Designing a minibinder against a Micavibrio DUF3658 protein

The surface this binder covers is a patch of helices and neighbouring loops, with hydrophobic side chains lying among charged ones. It belongs to a DUF3658 domain-containing protein from an unclassified Micavibrio, and the sequence shown may be one domain of it.

Target sequence: MRRMSNDEIMSQADQDVLFDAMILECLDEEFTKINVLISKVFDALPEAGYTPHVDTGAEIAERLYILIDNGAVYVEGNMRRWRDAAVKLPD

Starting 94-residue minibinder: MKITEELIEEVIEALKEMLSPELFEKMIEMILETVERSEPSYETIWDAFEKVYDLADEEEEDDKFLLRFYILFYMLYEYMYGVIRRARRRRRRQ

A model of the two together, with the target as the first chain:
């Protein structure tokens, strides 16, 4: 069975690794607005072999918050208004 | 990214469950007005979302609701822009 292009059999742990990697690849040392980051990751997922579904954007965001909480990503701003929040790689 | 018809149907249903019918209609009108006036960018999509969100903003809403709403809005916006852009190109070929 070929598993590379079928996200229906991807484990949660495999998805978490993929989403974390994609988030970190889309960031650099300059601040990126949270909406822009999540949208960039969303747009890049099909090229990585992941077929998005209605909740994929929210799942990316959940990984982003985990990365922020554990210090892998630095955040400034107001999370309730996406314009006021931005993220970057730590110095 | 190209939003499939199967995905957009799920997006629309999810938004209808999250929003009142009145707010859903206002959201559609806002997207249509914005796509008529400007090229999409992360900034123009965000500005349109913020206007719709201010109509629905509740102090008790958690960040999971806000994130889901924005991402579904982003997908719907991209889909509608793509439809309108294709329609404009076909008319210009006349």
């Amino acid at each position: 069975m070929r598993r590379m292009s079928n996200d229906e059999i991807m484990s949660q742990a495999d998805q978490d690794v993929l989403f974390d990697a994609m988030i970190l690849e889309c960031l650099d040392e300059e601040f990126t607005k949270i909406n822009v980051l999540i949208s960039k990751v969303f747009d890049a997922l099909p090229e990585a072999g992941y077929t998005p579904h209605v909740d994929t954007g929210a799942e990316i965001a959940e990984r982003l918050y985990i990365l922020i909480d554990n210090g892998a990503v630095y955040v400034e701003g107001n999370m309730r208004r996406w314009r006021d929040a931005a993220v970057k790689l730590p110095d | 990214m190209k939003i499939t018809e199967e995905l957009i149907e799920e997006v629309i249903e999810a938004l209808k469950e999250m929003l009142s019918p009145e707010l859903f209609e206002k959201m559609i009108e806002m997207i249509l007005e914005t796509v008529e006036r400007s090229e999409p960018s992360y900034e123009t999509i965000w500005d349109a979302f913020e206007k719709v969100y201010d109509l629905a903003d509740e102090e008790e809403e958690d960040d999971k609701f806000l994130l889901r709403f924005y991402i579904l809005f982003y997908m719907l916006y991209e889909y509608m822009y793509g439809v309108i852009r294709r329609a404009r190109r076909r008319r210009r070929r006349q």

Every structure and binding outcome here is a computational prediction, and none comes from an assay.

At the start, the binder's N-terminal loop and helix 1 cover target F42, H53 and V54. Helix 3 meets target R83, while helix 4 reaches target residues including N35, D55, G57 and W82. Each variant is made from the best design so far, called the parent.

1. How does W46E+A56V affect the starting binder? Prediction: It probably outperforms the start. In helix 3, W46 lies against target W82 and R83. Glutamate gives up the first contact but adds a salt bridge to the arginine, against which binder F49 and Y70 now also settle. Position 56 has no steady target contact either way. Charge pairing is a plausible cause, though the two substitutions are not tested apart. Both are carried forward.

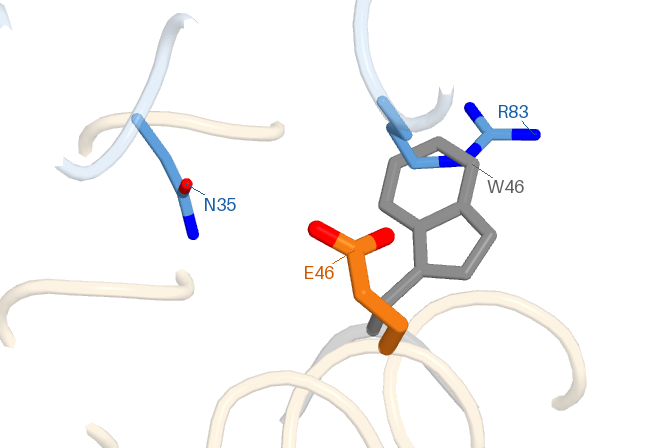
W46E beside target N35 and R83, with the old binder laid onto the new pose, the old side chain gray, the new one orange and target residues blue. In every panel, a dashed line is a polar contact in that particular model; the text goes by what most predictions agree on, which may be fewer bonds.

2. Does F49Y+Y70V weaken or strengthen association with the target? Prediction: It does neither, so the parent stays. In helix 3, position 49 loses its contact with target R83. In helix 4, valine keeps Y70's packing against target W82 but gives up R83 and the hydrogen bond to N35. Binder I71 gains contact with target W82, which may compensate.

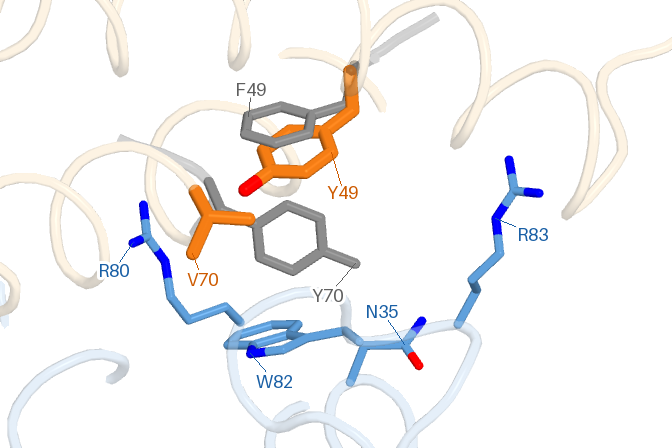
Y70V and F49Y with target N35, R80, W82 and R83.

3. Does E50D make the binder bind better? Prediction: No, binding stays about the same. This helix 3 carboxylate forms a salt bridge with target R83 before and after losing a methylene group, suggesting that the flexible arginine accommodates either length. The parent keeps E50.

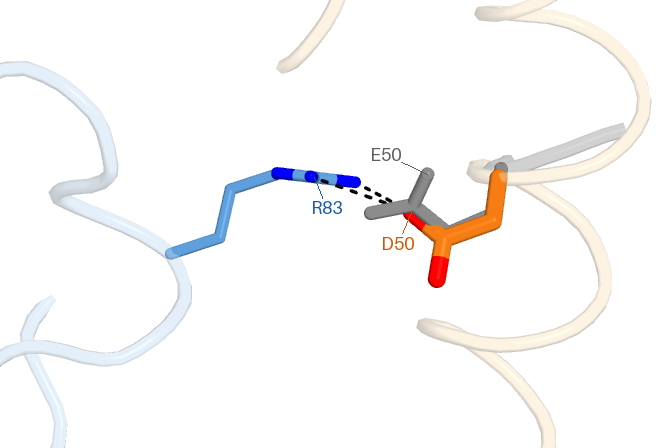
E50D with target R83.

4. Is binding lost with E10D+F49Y? Prediction: No, it is preserved. The shorter acid in helix 1 still rests on target V54, and this time Y49 stays against target R83. Binder Y70 loses its hydrogen bond to target N35, another hint that this bond is dispensable. Neither substitution is kept.

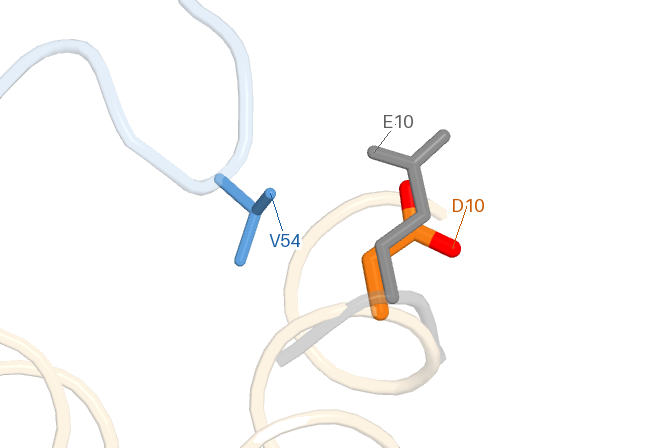
E10D with target V54.

5. How does Y70Q compare with the parent? Prediction: It probably binds better. Glutamine stays on target W82 while letting go of N35 and R83. Binder I71 gains packing against target I38 and W82, and binder D47 pairs with target R83 as binder F49 leaves it. Valine also kept the tryptophan contact without a gain, so glutamine's length or polar amide may matter beyond removal of the ring. This variant becomes the parent.

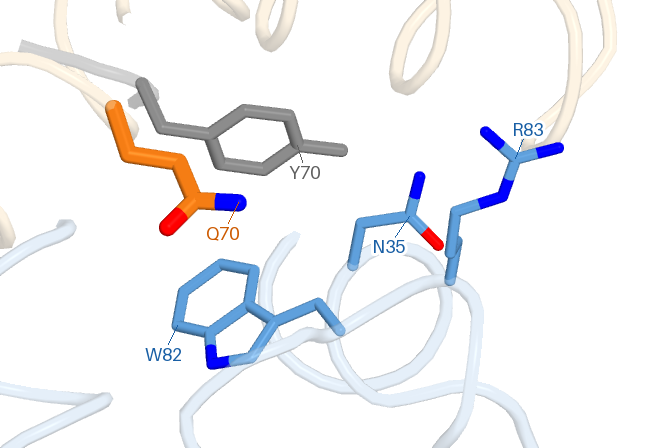
Y70Q with target N35, W82 and R83.

6. Does R68K weaken or strengthen the association? Prediction: It weakens it, and R68 stays. Both side chains form a salt bridge from helix 4 to target D55, while contact with target A58 passes from binder I71 to L67. These small shifts do not clearly explain the loss.

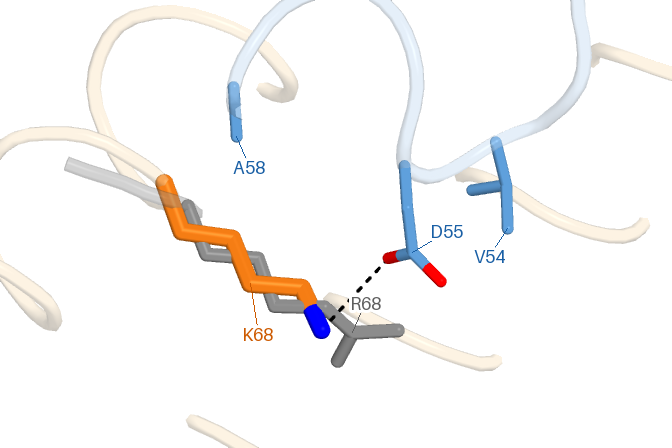
R68K with target V54, D55 and A58.

7. Does E46T+K64Q improve binding? Prediction: No, it remains much the same. Threonine only grazes target R83, where glutamate packed, and position 64 in helix 4 stays marginal to target E62. Binder Y53 and D57 gain polar contacts with target R80, but binder D47 loses target R83 and binder Y74 loses target W82. Gains and losses may cancel, and the parent stands.

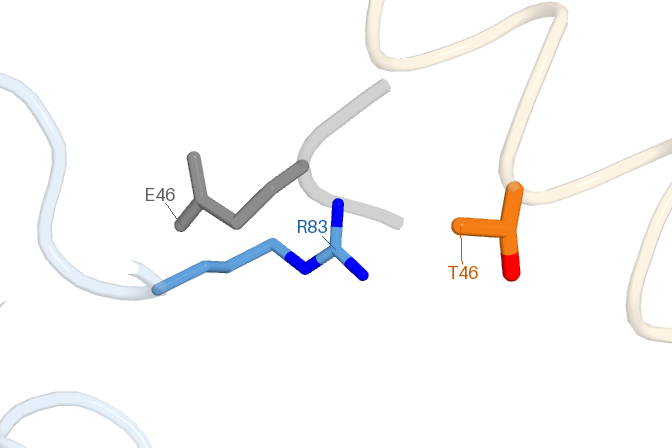
E46T with target R83, the old binder laid onto the new pose.

8. Is binding lost with A14F+Y74F? Prediction: Yes, it declines. F14 in helix 1 rests on target V54, which alanine hardly reaches, and F74 in helix 4 keeps tyrosine's contacts with target N35 and W82. Elsewhere, binder Y42 meets target V36, and binder E50 loses its salt bridge to target R83. Either the added bulk or the missing hydroxyl could be responsible, and both substitutions are dropped.

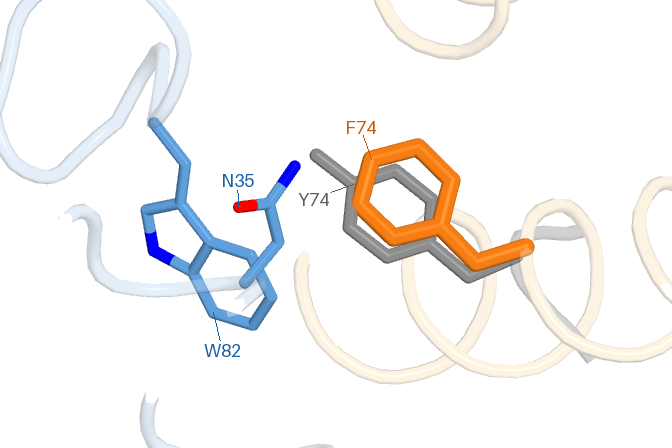
Y74F with target N35 and W82.

9. How does L7G+L72M fare against the parent? Prediction: It probably binds far worse. L7 in helix 1 nestles against target F42, H53 and V54, whereas glycine makes no lasting contact. M72 in helix 4 meets target V54 more fully than leucine does, as does binder V11, yet this does not rescue the variant. Glycine removes hydrophobic packing and tends to destabilize helices, making L7G the likelier cause, although it is not isolated. The parent stays.

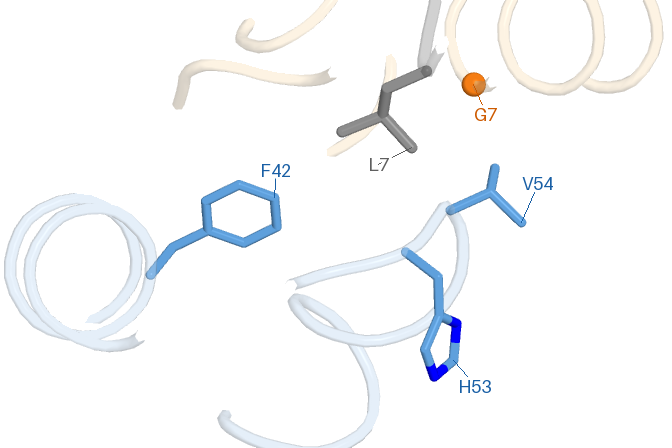
L7G with target F42, H53 and V54.

10. Does R68E+M80V loosen or tighten the association? Prediction: It loosens it. Reversing the charge at position 68 removes the salt bridge to target D55, while position 80, also in helix 4, has no steady contact in either form. Helix 3 gains polar contacts with target R80 and R81 and loses some with R83. An acid probably suits the neighbourhood of target D55 poorly, but M80V may contribute. Neither is kept.

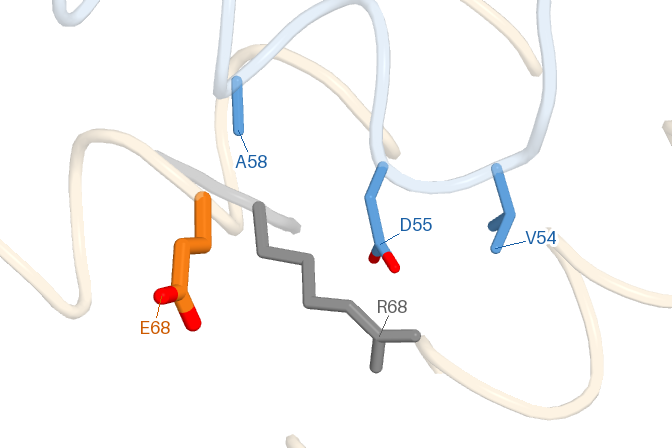
R68E with target V54, D55 and A58.

11. Does I71A+Y74L make the binder hold the target better? Prediction: Yes, binding goes up. Both helix 4 side chains shrink. A71 keeps target G57, A58 and W82 but releases I38, while L74 keeps target N35 and trades W82 for I38. Binder M1 gains target I38 and a backbone hydrogen bond to target D43, and binder Y53 bonds to the backbone of target R80. Binder E46, D47 and E50 all lose contacts with target R83. Smaller side chains may let the helix seat differently, though the credit belongs to the pair. Both enter the parent.

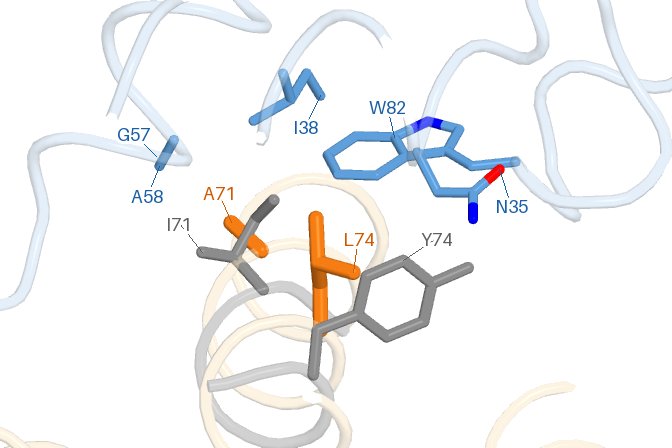
I71A and Y74L with target N35, I38, G57, A58 and W82.

12. Is binding lost with E50D in this new parent? Prediction: No, it holds steady. E50 now pairs with target R81, and aspartate reaches both R81 and R83, while binder D57 loses its own bridge to target R81. The charge pairs appear simply to be redistributed, and E50 stays.

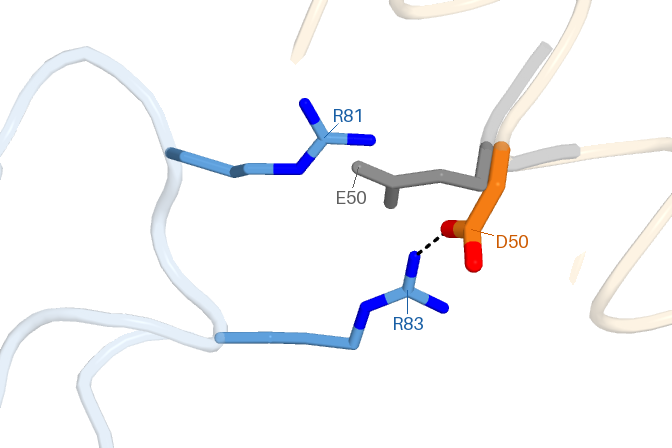
E50D with target R81 and R83.

13. What does K2H+E50D do relative to the parent? Prediction: It probably matches it. Position 2, in the N-terminal loop, hydrogen-bonds to target D43 through its backbone, which histidine supplies just as lysine does. D50 only skims target R81 where E50 forms a salt bridge, and binder D57 again loses that partner, suggesting that neither bridge is essential. The parent is unchanged.

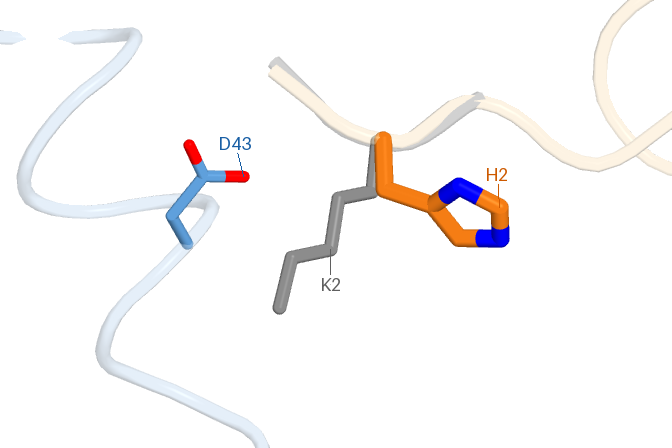
K2H with target D43.

14. Does D54M+D57E weaken or strengthen the association? Prediction: Neither. In helix 3, methionine gives up D54's salt bridge to target R81, while E57 keeps the bridges to target R80 and R81 and adds packing on the latter. Binder Q70 loses a hydrogen bond to the backbone of target R80. Neighbouring acids may cover for the missing one. The pair is not carried forward.

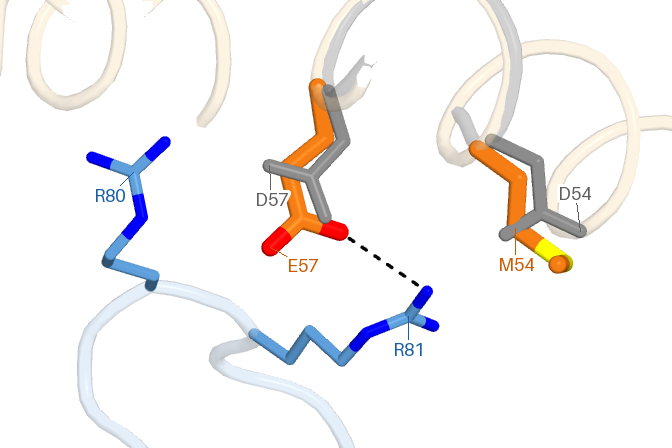
D57E and D54M with target R80 and R81.

15. Does E60V+M75F give better binding? Prediction: No, it is about level. Loop position 60 bonds to target R80 through its backbone, so valine can do the same. In helix 4, F75 keeps methionine's contact with target F42 and adds G57. Binder L7 also gains target F42, but binder M1 and K2 lose their hydrogen bonds to target D43, perhaps offsetting the extra packing. The parent stays.

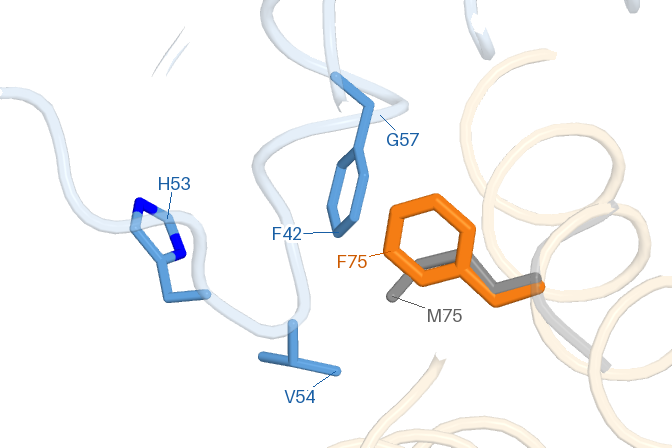
M75F with target F42, H53, V54 and G57.

16. Is binding lost with R68K+Y77F? Prediction: No, it is maintained. Lysine loses the salt bridge to target D55 and only brushes A58, and binder L72 leaves target V54. Further along helix 4, F77 lies against target R83 as tyrosine does. R68K alone was predicted to hurt an earlier parent, so its cost may depend on the surrounding interface or be masked by Y77F. Neither is adopted.

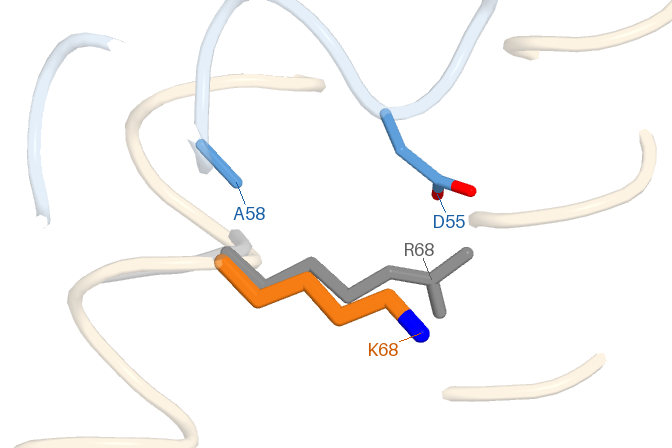
R68K with target D55 and A58.

17. How does L66D+L74Y compare with the parent? Prediction: It probably falls far short. In helix 4, D66 replaces leucine's packing on target R80 with a salt bridge, while Y74 keeps target N35 and swaps I38 for W82. Binder M1 and Y53 lose the contacts gained in variant 11, and binder E50 comes close to the like charge of target D84. The restored ring may undo the helix's seating, or a charge may be costly where leucine packed; this variant cannot separate the two. Both are discarded.

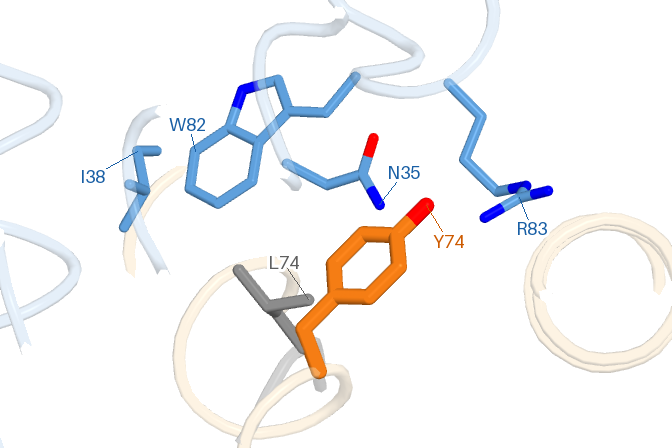
L74Y with target N35, I38, W82 and R83.

The best design overall is variant 11, which carries W46E+A56V+Y70Q+I71A+Y74L. It is predicted to bind far better than the start, and its interface is modelled with confidence.

Final sequence: MKITEELIEEVIEALKEMLSPELFEKMIEMILETVERSEPSYETIEDAFEKVYDLVDEEEEDDKFLLRFQALFLMLYEYMYGVIRRARRRRRRQ

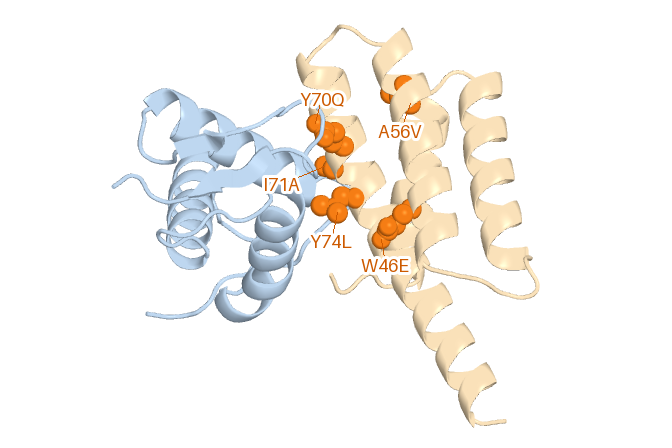
The whole final complex, with the target pale blue, the binder pale orange and the side chains that differ from the start as orange spheres.

What, then, does this target want? Around target F42, H53 and V54, the predictions favor hydrophobic cover, supplied by binder M1, I3, L7, L72 and M75. Along helix 4 they favor a small A71 over target G57 and A58 together with an aliphatic L74 against target I38, with binder L66 and L67 packing alongside. Glutamine is the best residue tried at binder position 70: in the final model it rests on target W82 and hydrogen-bonds to the backbone of target M79, R80 and W82.

The favored design also offers complementary charge. Binder E50, D54, D57 and D63 face target R80 and R81, in a network that tolerates the changes tried at positions 50, 54 and 57. Arginine remains the safest choice at binder position 68, opposite target D55. The predictions argue against glycine at binder position 7, an acid at 66 or 68, a return to tyrosine at 74, and A14F+Y74F, although each warning comes from paired substitutions. An added contact is not enough to raise predicted binding, so each must be weighed against what the rest of the interface gives up.